The site on this DUF551 domain-containing protein poses a mixed chemical problem. Its helices and loops set aromatic rings and valines right beside aspartates and arginines, so a binder has to cover greasy surface while accommodating charges of both signs.

The target sequence is: MRTERELFEQWWFRDTPSEYRADVVNQVRDQDGYVRGTRVAAAWDGWQGARKSQNWIRTSQHCPTRLDADQALNVLAWTHGGFAVVARFDDVANAQSGYTHWIPLPSAPEN

The starting binder is a 113-residue nanobody: QVQLQESGGGLVQAGGSLRLSCAASGNTFDLLAMGWYRQAPGKEREFVAAILLSGKAFYADSVKGRFTISRDNAKNTVYLQMNSLKPEDTAVYYCASLISRYWGQGTQVTVSS

Predicted structure:
Amino acid sequence: MRTERELFEQWWFRDTPSEYRADVVNQVRDQDGYVRGTRVAAAWDGWQGARKSQNWIRTSQHCPTRLDADQALNVLAWTHGGFAVVARFDDVANAQSGYTHWIPLPSAPEN
Amino acid sequence: QVQLQESGGGLVQAGGSLRLSCAASGNTFDLLAMGWYRQAPGKEREFVAAILLSGKAFYADSVKGRFTISRDNAKNTVYLQMNSLKPEDTAVYYCASLISRYWGQGTQVTVSS
């Protein structure tokens, strides 16, 4: 299984032949990042920020309300079955419904 | 911000030689691994050679033994000595920072048969 760092390096250094990539990356790699002030360090910060933007909300801590739902009254919900579904906010808020987590859906795209 | 400026391109007969130069400026850490790429008309850009600050060099198989990459760290300048040139070497040659994905504007090399 590839780590997030490995996926990022495959993408960022995609123009470096793979047999030389480690030699190039090691010029600027440190323990959990890259030498500060480099463009690769800034790109890695951006990569991590984009990946961390999805924070699931536990139904046990905070249930969705109408204000969290889209115009069709839906949120994205995580089931006890281990997968996500689009579900009505009021079903997700029902303690007997079998949803453990949720996040708001994005707004509908502009036409 | 990194700036890369190539020079030394031109027209040369097959079997001849050219030396390309790349003057680099910017953050020292962005310049730790420098290289040359080339792009012929209608083809994808391809790797030619790279060099680390230490002087360790890497080459594409198609140029090994004919091209030599070097650098002058005091001048932040990278060179590509191209010997035994072939018509297949005809391309725009780009200097690059491999660490931070900066590219020069390119210099044309044309090898006539």

Numbering runs sequentially along each chain, not by an antibody scheme. All structures and binding outcomes here are computer predictions rather than measurements. Each step mutates the best design so far, called the reference.

Does the D30Y, L52I variant gain or lose predicted affinity against the start? It loses affinity. Binder D30, in CDR1, hydrogen-bonds to the backbone of target R39, whereas tyrosine only grazes that region. In CDR2, isoleucine still meets target Q27, so the lost bond is the likelier cause.

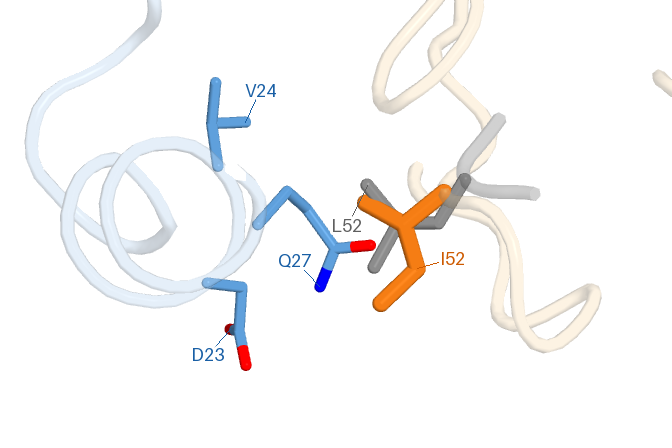
L52I beside target D23, V24 and Q27, with the old side chain gray, the new one orange and target residues blue. Dashes in these pictures mark polar contacts in a single prediction; only those that persist from model to model count as bonds in the text.

Would D30Y, R101Y and Y102W strengthen the modelled grip? No, they weaken it greatly. In CDR3, binder R101 normally forms a salt bridge with target D15, and binder Y102 rests on target R39. The variant cannot be placed reliably, so its contacts offer no explanation.

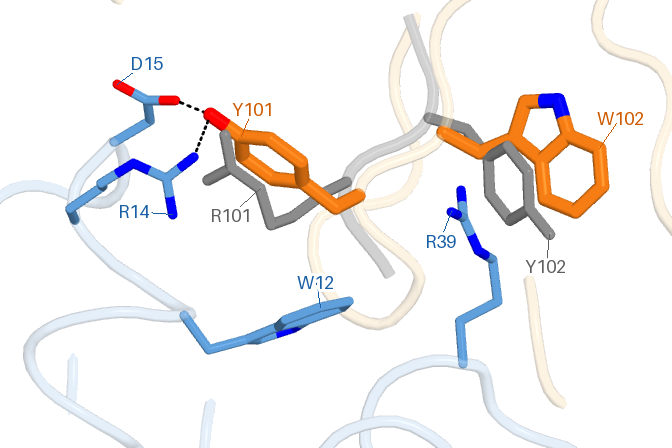
R101Y and Y102W with target W12, R14, D15 and R39.

Are L32G, F58M and R101N expected to increase affinity? No, little change is expected, and the reference stays. Glycine nearly lets go of target Q27, methionine keeps target Y20, and asparagine touches target W12 without the salt bridge. Binder framework residue R45 pairs with target D15 instead, which may compensate.

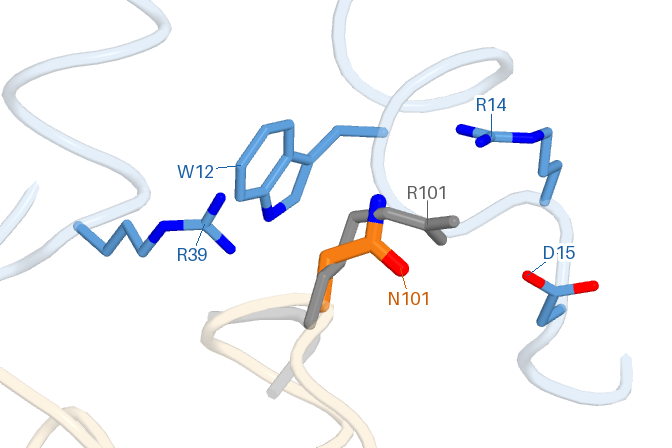
R101N with target W12, R14, D15 and R39.

Do F58L and I99V weaken predicted binding? No, they strengthen it, and both enter the reference. In CDR2, leucine lies against target P17, E19 and Y20, where phenylalanine met target Y20 and D23. In CDR3, valine gives up target V24 but keeps target V28 and the backbone bond to target W12. Smaller hydrophobic side chains may let the loops settle better, though neither mutation can be credited alone.

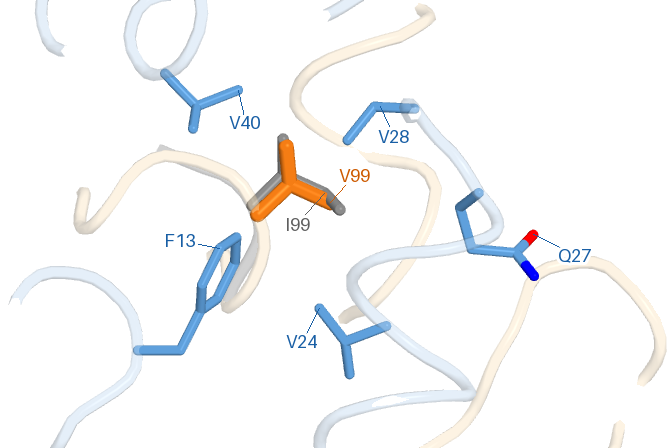
I99V among target F13, V24, Q27, V28 and V40.

Should we worry that K56P and Y102H might wreck binding? Yes, to a degree: it is predicted to worsen. Proline loses the lysine's salt bridge to target D23 and its backbone bond to target Y20. Histidine still leans on target R39, which points suspicion at the proline.

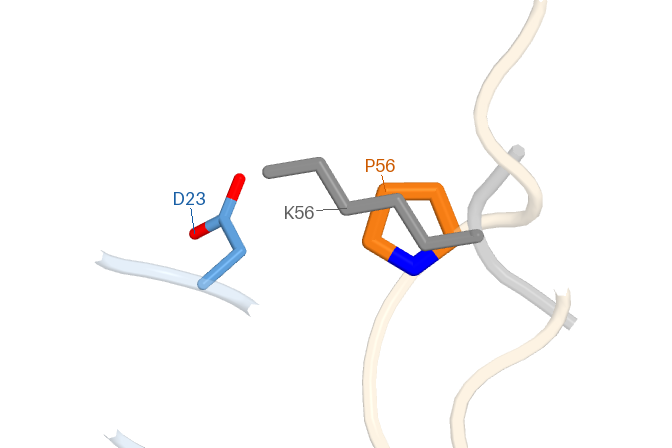
K56P beside target D23.

Do R101H and Y102F help, hurt or leave predicted binding alone? They hurt badly. Histidine keeps the hydrogen bonds to target W12 and R39 but loses the salt bridge to target D15, and this time no substitute appears. Phenylalanine stays against target R39, so the missing charge pair is a plausible cause.

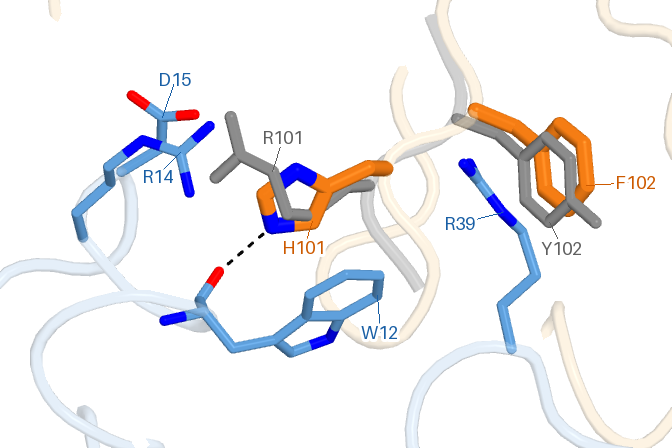
R101H and Y102F with target W12, R14, D15 and R39.

Is predicted affinity gained or lost with A50Y, V99L and S100A? It is lost. Tyrosine adds a hydrogen bond to target D23 and leucine reaches target F13 and V24, while alanine gives up serine's bonds to the backbone of target R39 and V40. Binder L52 also loses target Y20 and D23, suggesting that the added bulk displaces a neighbour.

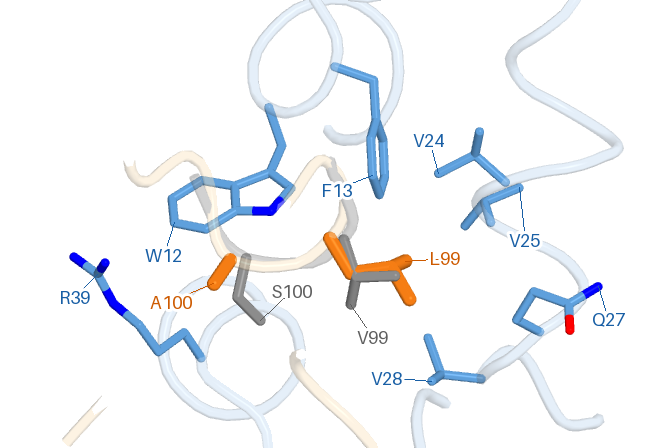
V99L and S100A with target W12, F13, V24, V28 and R39.

Would L32R and S100A tighten the modelled grip? Yes, and both join the reference. Arginine lies along target Q27 as leucine did, and its polar tip may suit that amide better. Alanine stays against target R39 without serine's hydrogen bonds, so the contacts do not readily explain the gain.

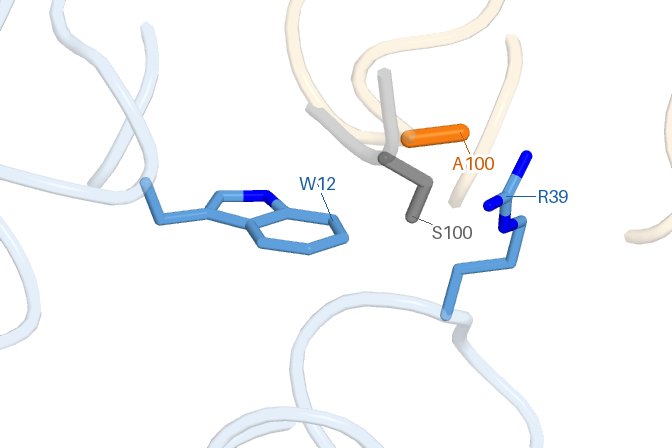
S100A by target W12 and R39, with the old binder laid onto the new pose.

Should A100S and R101L be expected to raise affinity? No, a large decrease is expected. Serine regains a backbone bond to target R39, but leucine, though still against target W12, loses the hydrogen bond to it and the salt bridge to target D15. Leaving that aspartate unpaired again looks costly.

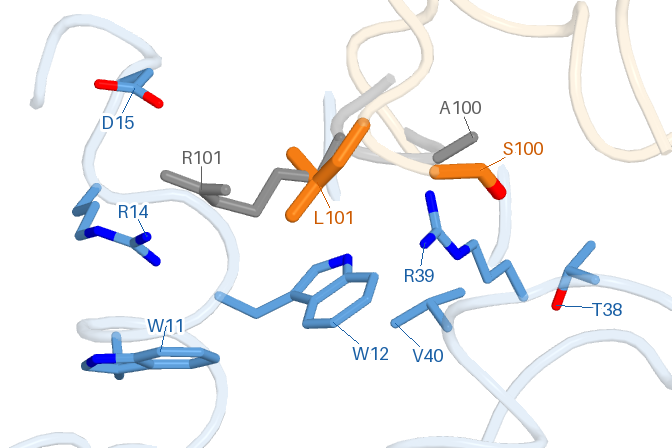
A100S and R101L with target W12, R14, D15 and R39.

Do R32M and A100V weaken predicted binding? Yes, severely. They replace the binder's contacts with target Q27 and R39, and no dependable bound structure emerges to show what goes amiss.

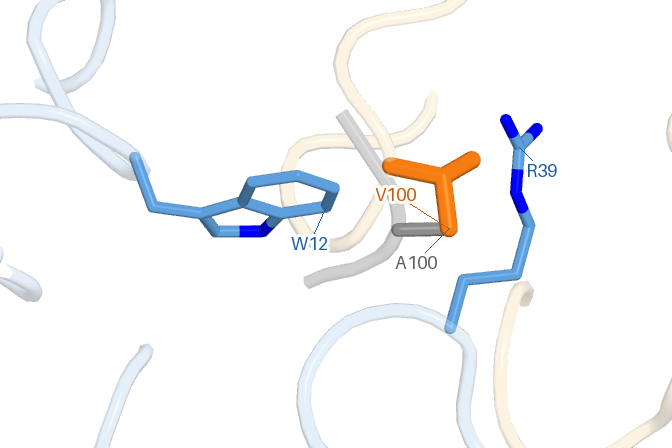
A100V with target W12 and R39.

Is there reason to fear L52N and L98W? Yes, binding is predicted to worsen sharply. Binder L52 covers target Y20, D23 and Q27, and binder L98 sits among target T16, Y20 and V24. Tryptophan may be too large there, but the variant's placement is too uncertain to tell.

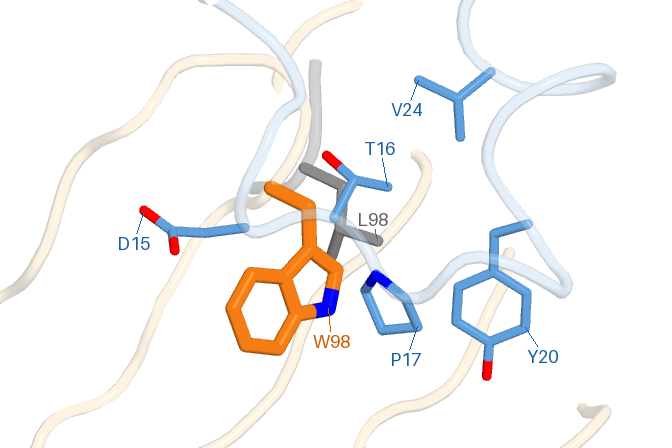
L98W among target D15, T16, P17, Y20 and V24.

How do D30N and R32F rate: helpful, harmful or neutral? They are predicted to be very harmful. Asparagine keeps the bond to the backbone of target R39 but loses target T38, and it removes a negative charge near that arginine. Phenylalanine touches target V28 as well as Q27, a reminder that extra contact need not mean a better design.

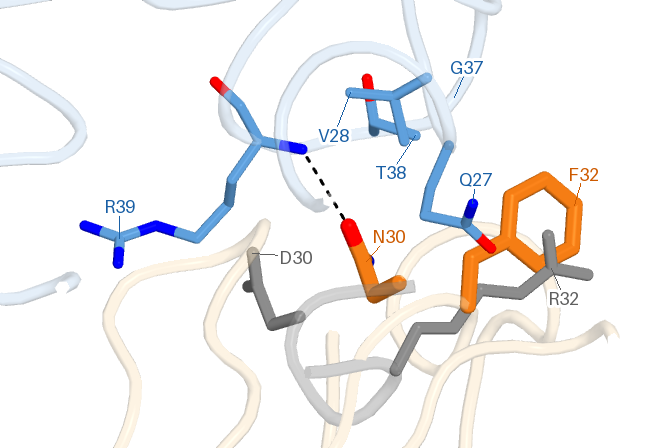
D30N and R32F with target Q27, V28, G37, T38 and R39.

Does the F29L, L53W, Y59F variant gain or lose predicted affinity? It gains, and becomes the reference. Leucine takes over phenylalanine's contact with target V35. Binder W53 makes a backbone hydrogen bond to target Q27, which leucine only brushed, and binder F59 makes one to target Y20, where tyrosine had no stable contact. Since these bonds use the main chain, the benefit may come from loop positioning.

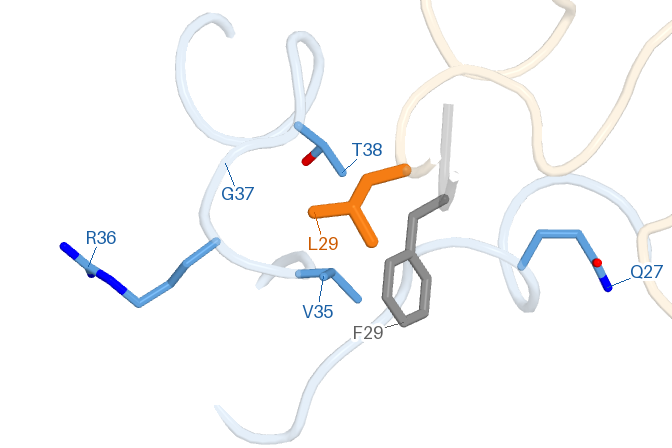
F29L with target Q27, V35, R36, G37 and T38.

Would L29S and L52Y give a stronger computed grip? No, a weaker one. Tyrosine adds a hydrogen bond to target D23, but serine hardly reaches target V35, and binder W53 loses its bond to target Q27. Uncovering the greasy valine may outweigh the new bond.

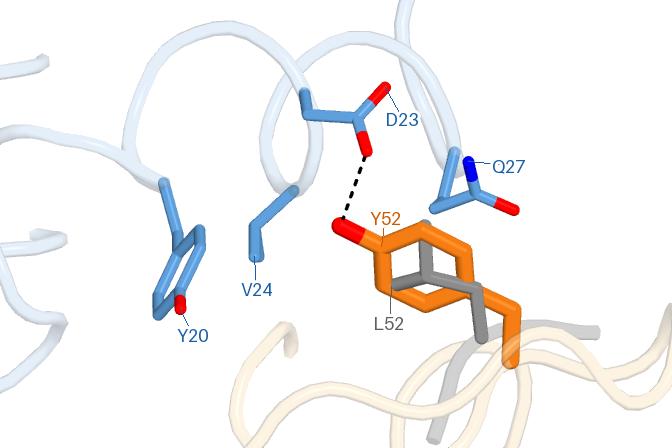
L52Y with target Y20, D23, V24 and Q27.

Is an increase in affinity expected from R32D and K56W? No, a steep decrease is. Aspartate hydrogen-bonds to target Q27 without lying along it as arginine did, and tryptophan trades the salt bridge with target D23 for contact with target Y20. Both make the binder more negative, which probably suits the helix carrying target D23 poorly.

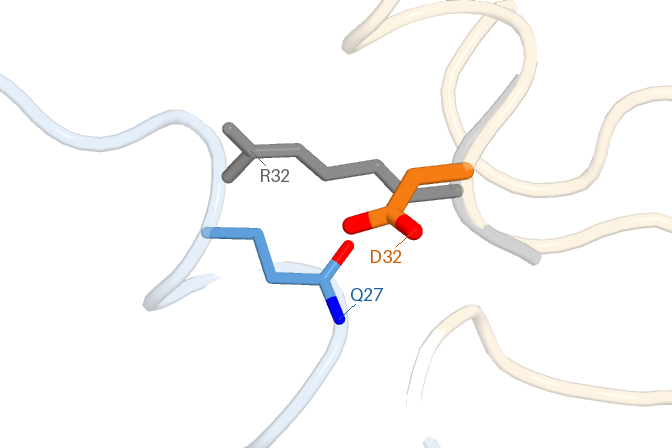
R32D by target Q27, with the old binder laid onto the new pose.

Do L52P and Y102K weaken modelled binding? Yes, greatly. Proline keeps target Q27 but leaves target D23, and the salt bridge from binder K56 goes too, perhaps because the loop is distorted. Lysine replaces the ring against target R39 with a like charge.

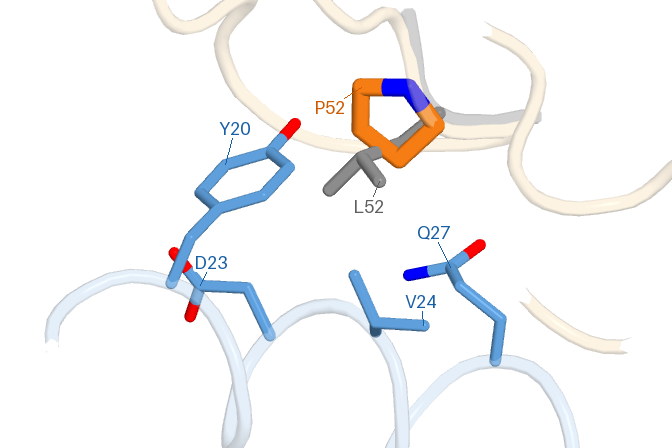
L52P with target Y20, D23, V24 and Q27.

Should L52S, L58R and Y102K make us nervous? Yes, predicted binding is far worse. Arginine stays on target Y20 and adds a salt bridge to target D23, but serine surrenders nearly all of leucine's contact with target D23 and Q27. Lysine still touches target R39, while binder R101 loses its backbone bond there. The new charge pair apparently cannot cover these losses.

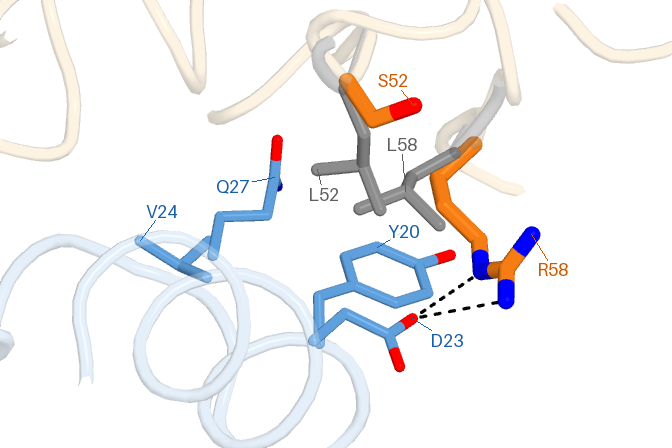
L58R and L52S with target Y20, D23, V24 and Q27.

Are L58G and A100V a help, a hindrance or neither? They are predicted to be a major hindrance. Glycine has no side chain to lay on target Y20. Valine still touches target R39, but binder positions 100 and 101 lose their backbone bonds to it, as if the branched side chain pushes the main chains apart.

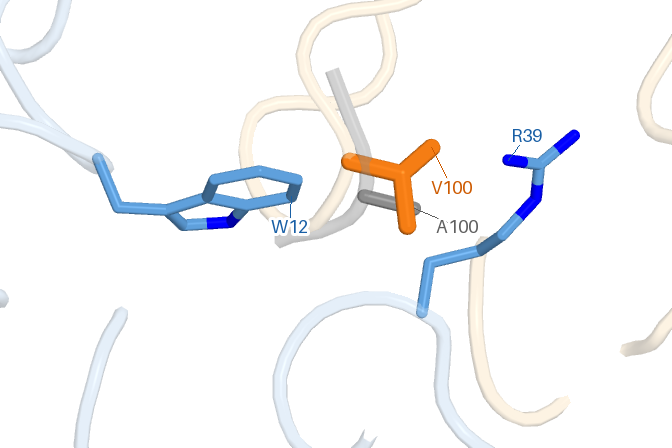
A100V beside target W12 and R39.

Do V99F and A100I bring a gain or a loss of predicted affinity? They bring a large loss. Phenylalanine spreads from target V28 onto target V24 and Q27, and binder R32 loses its hold on that glutamine. Isoleucine loses alanine's backbone bond to target R39. Crowding is a reasonable reading of both changes.

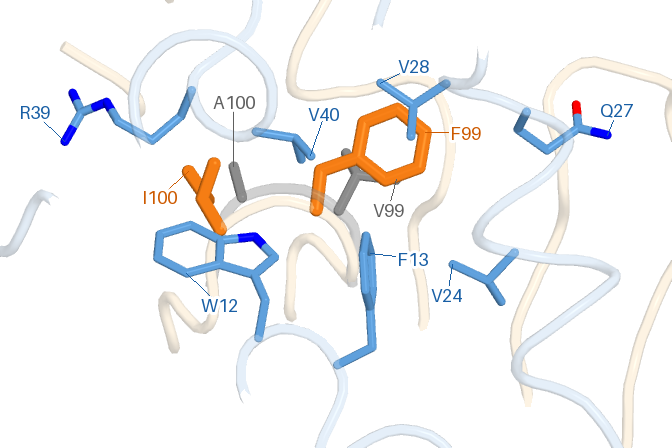
V99F and A100I with target W12, V24, Q27, V28 and R39, with the old binder laid onto the new pose.

The best design carries F29L, L32R, L53W, F58L, Y59F, I99V and S100A. It is predicted to bind far better than the start, with a confidently modelled interface.

Its sequence is: QVQLQESGGGLVQAGGSLRLSCAASGNTLDLRAMGWYRQAPGKEREFVAAILWSGKALFADSVKGRFTISRDNAKNTVYLQMNSLKPEDTAVYYCASLVARYWGQGTQVTVSS

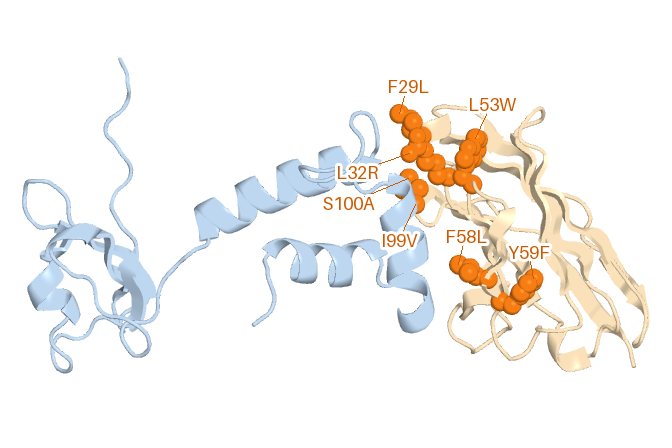
The whole final complex, with the target pale blue, the binder pale orange and side chains that differ from the start as orange spheres.

So what does this target want? Mutations always come in groups here, so each preference is an inference. The predictions favor positive partners for the target's aspartates: binder R101 for target D15, and binder K56 for target D23. The only variant that replaces binder R101 without penalty has another arginine taking over. They also favor keeping binder D30 and Y102 against target R39, and binder R32 along target Q27.

For the greasy patches, the predictions favor modest hydrophobic side chains: binder L29 on target V35, binder L58 on target Y20, binder L98 on target V24 and binder V99 on target V28. Binder L52 covers target D23 and Q27, and every variant replacing it fares worse. Binder W53, F59 and a small A100 contribute backbone hydrogen bonds. On the binder, the predictions argue against added bulk at positions 98 to 100, tiny side chains at 29, 52 or 58, proline at 52 or 56, and a positive charge at 102 facing target R39.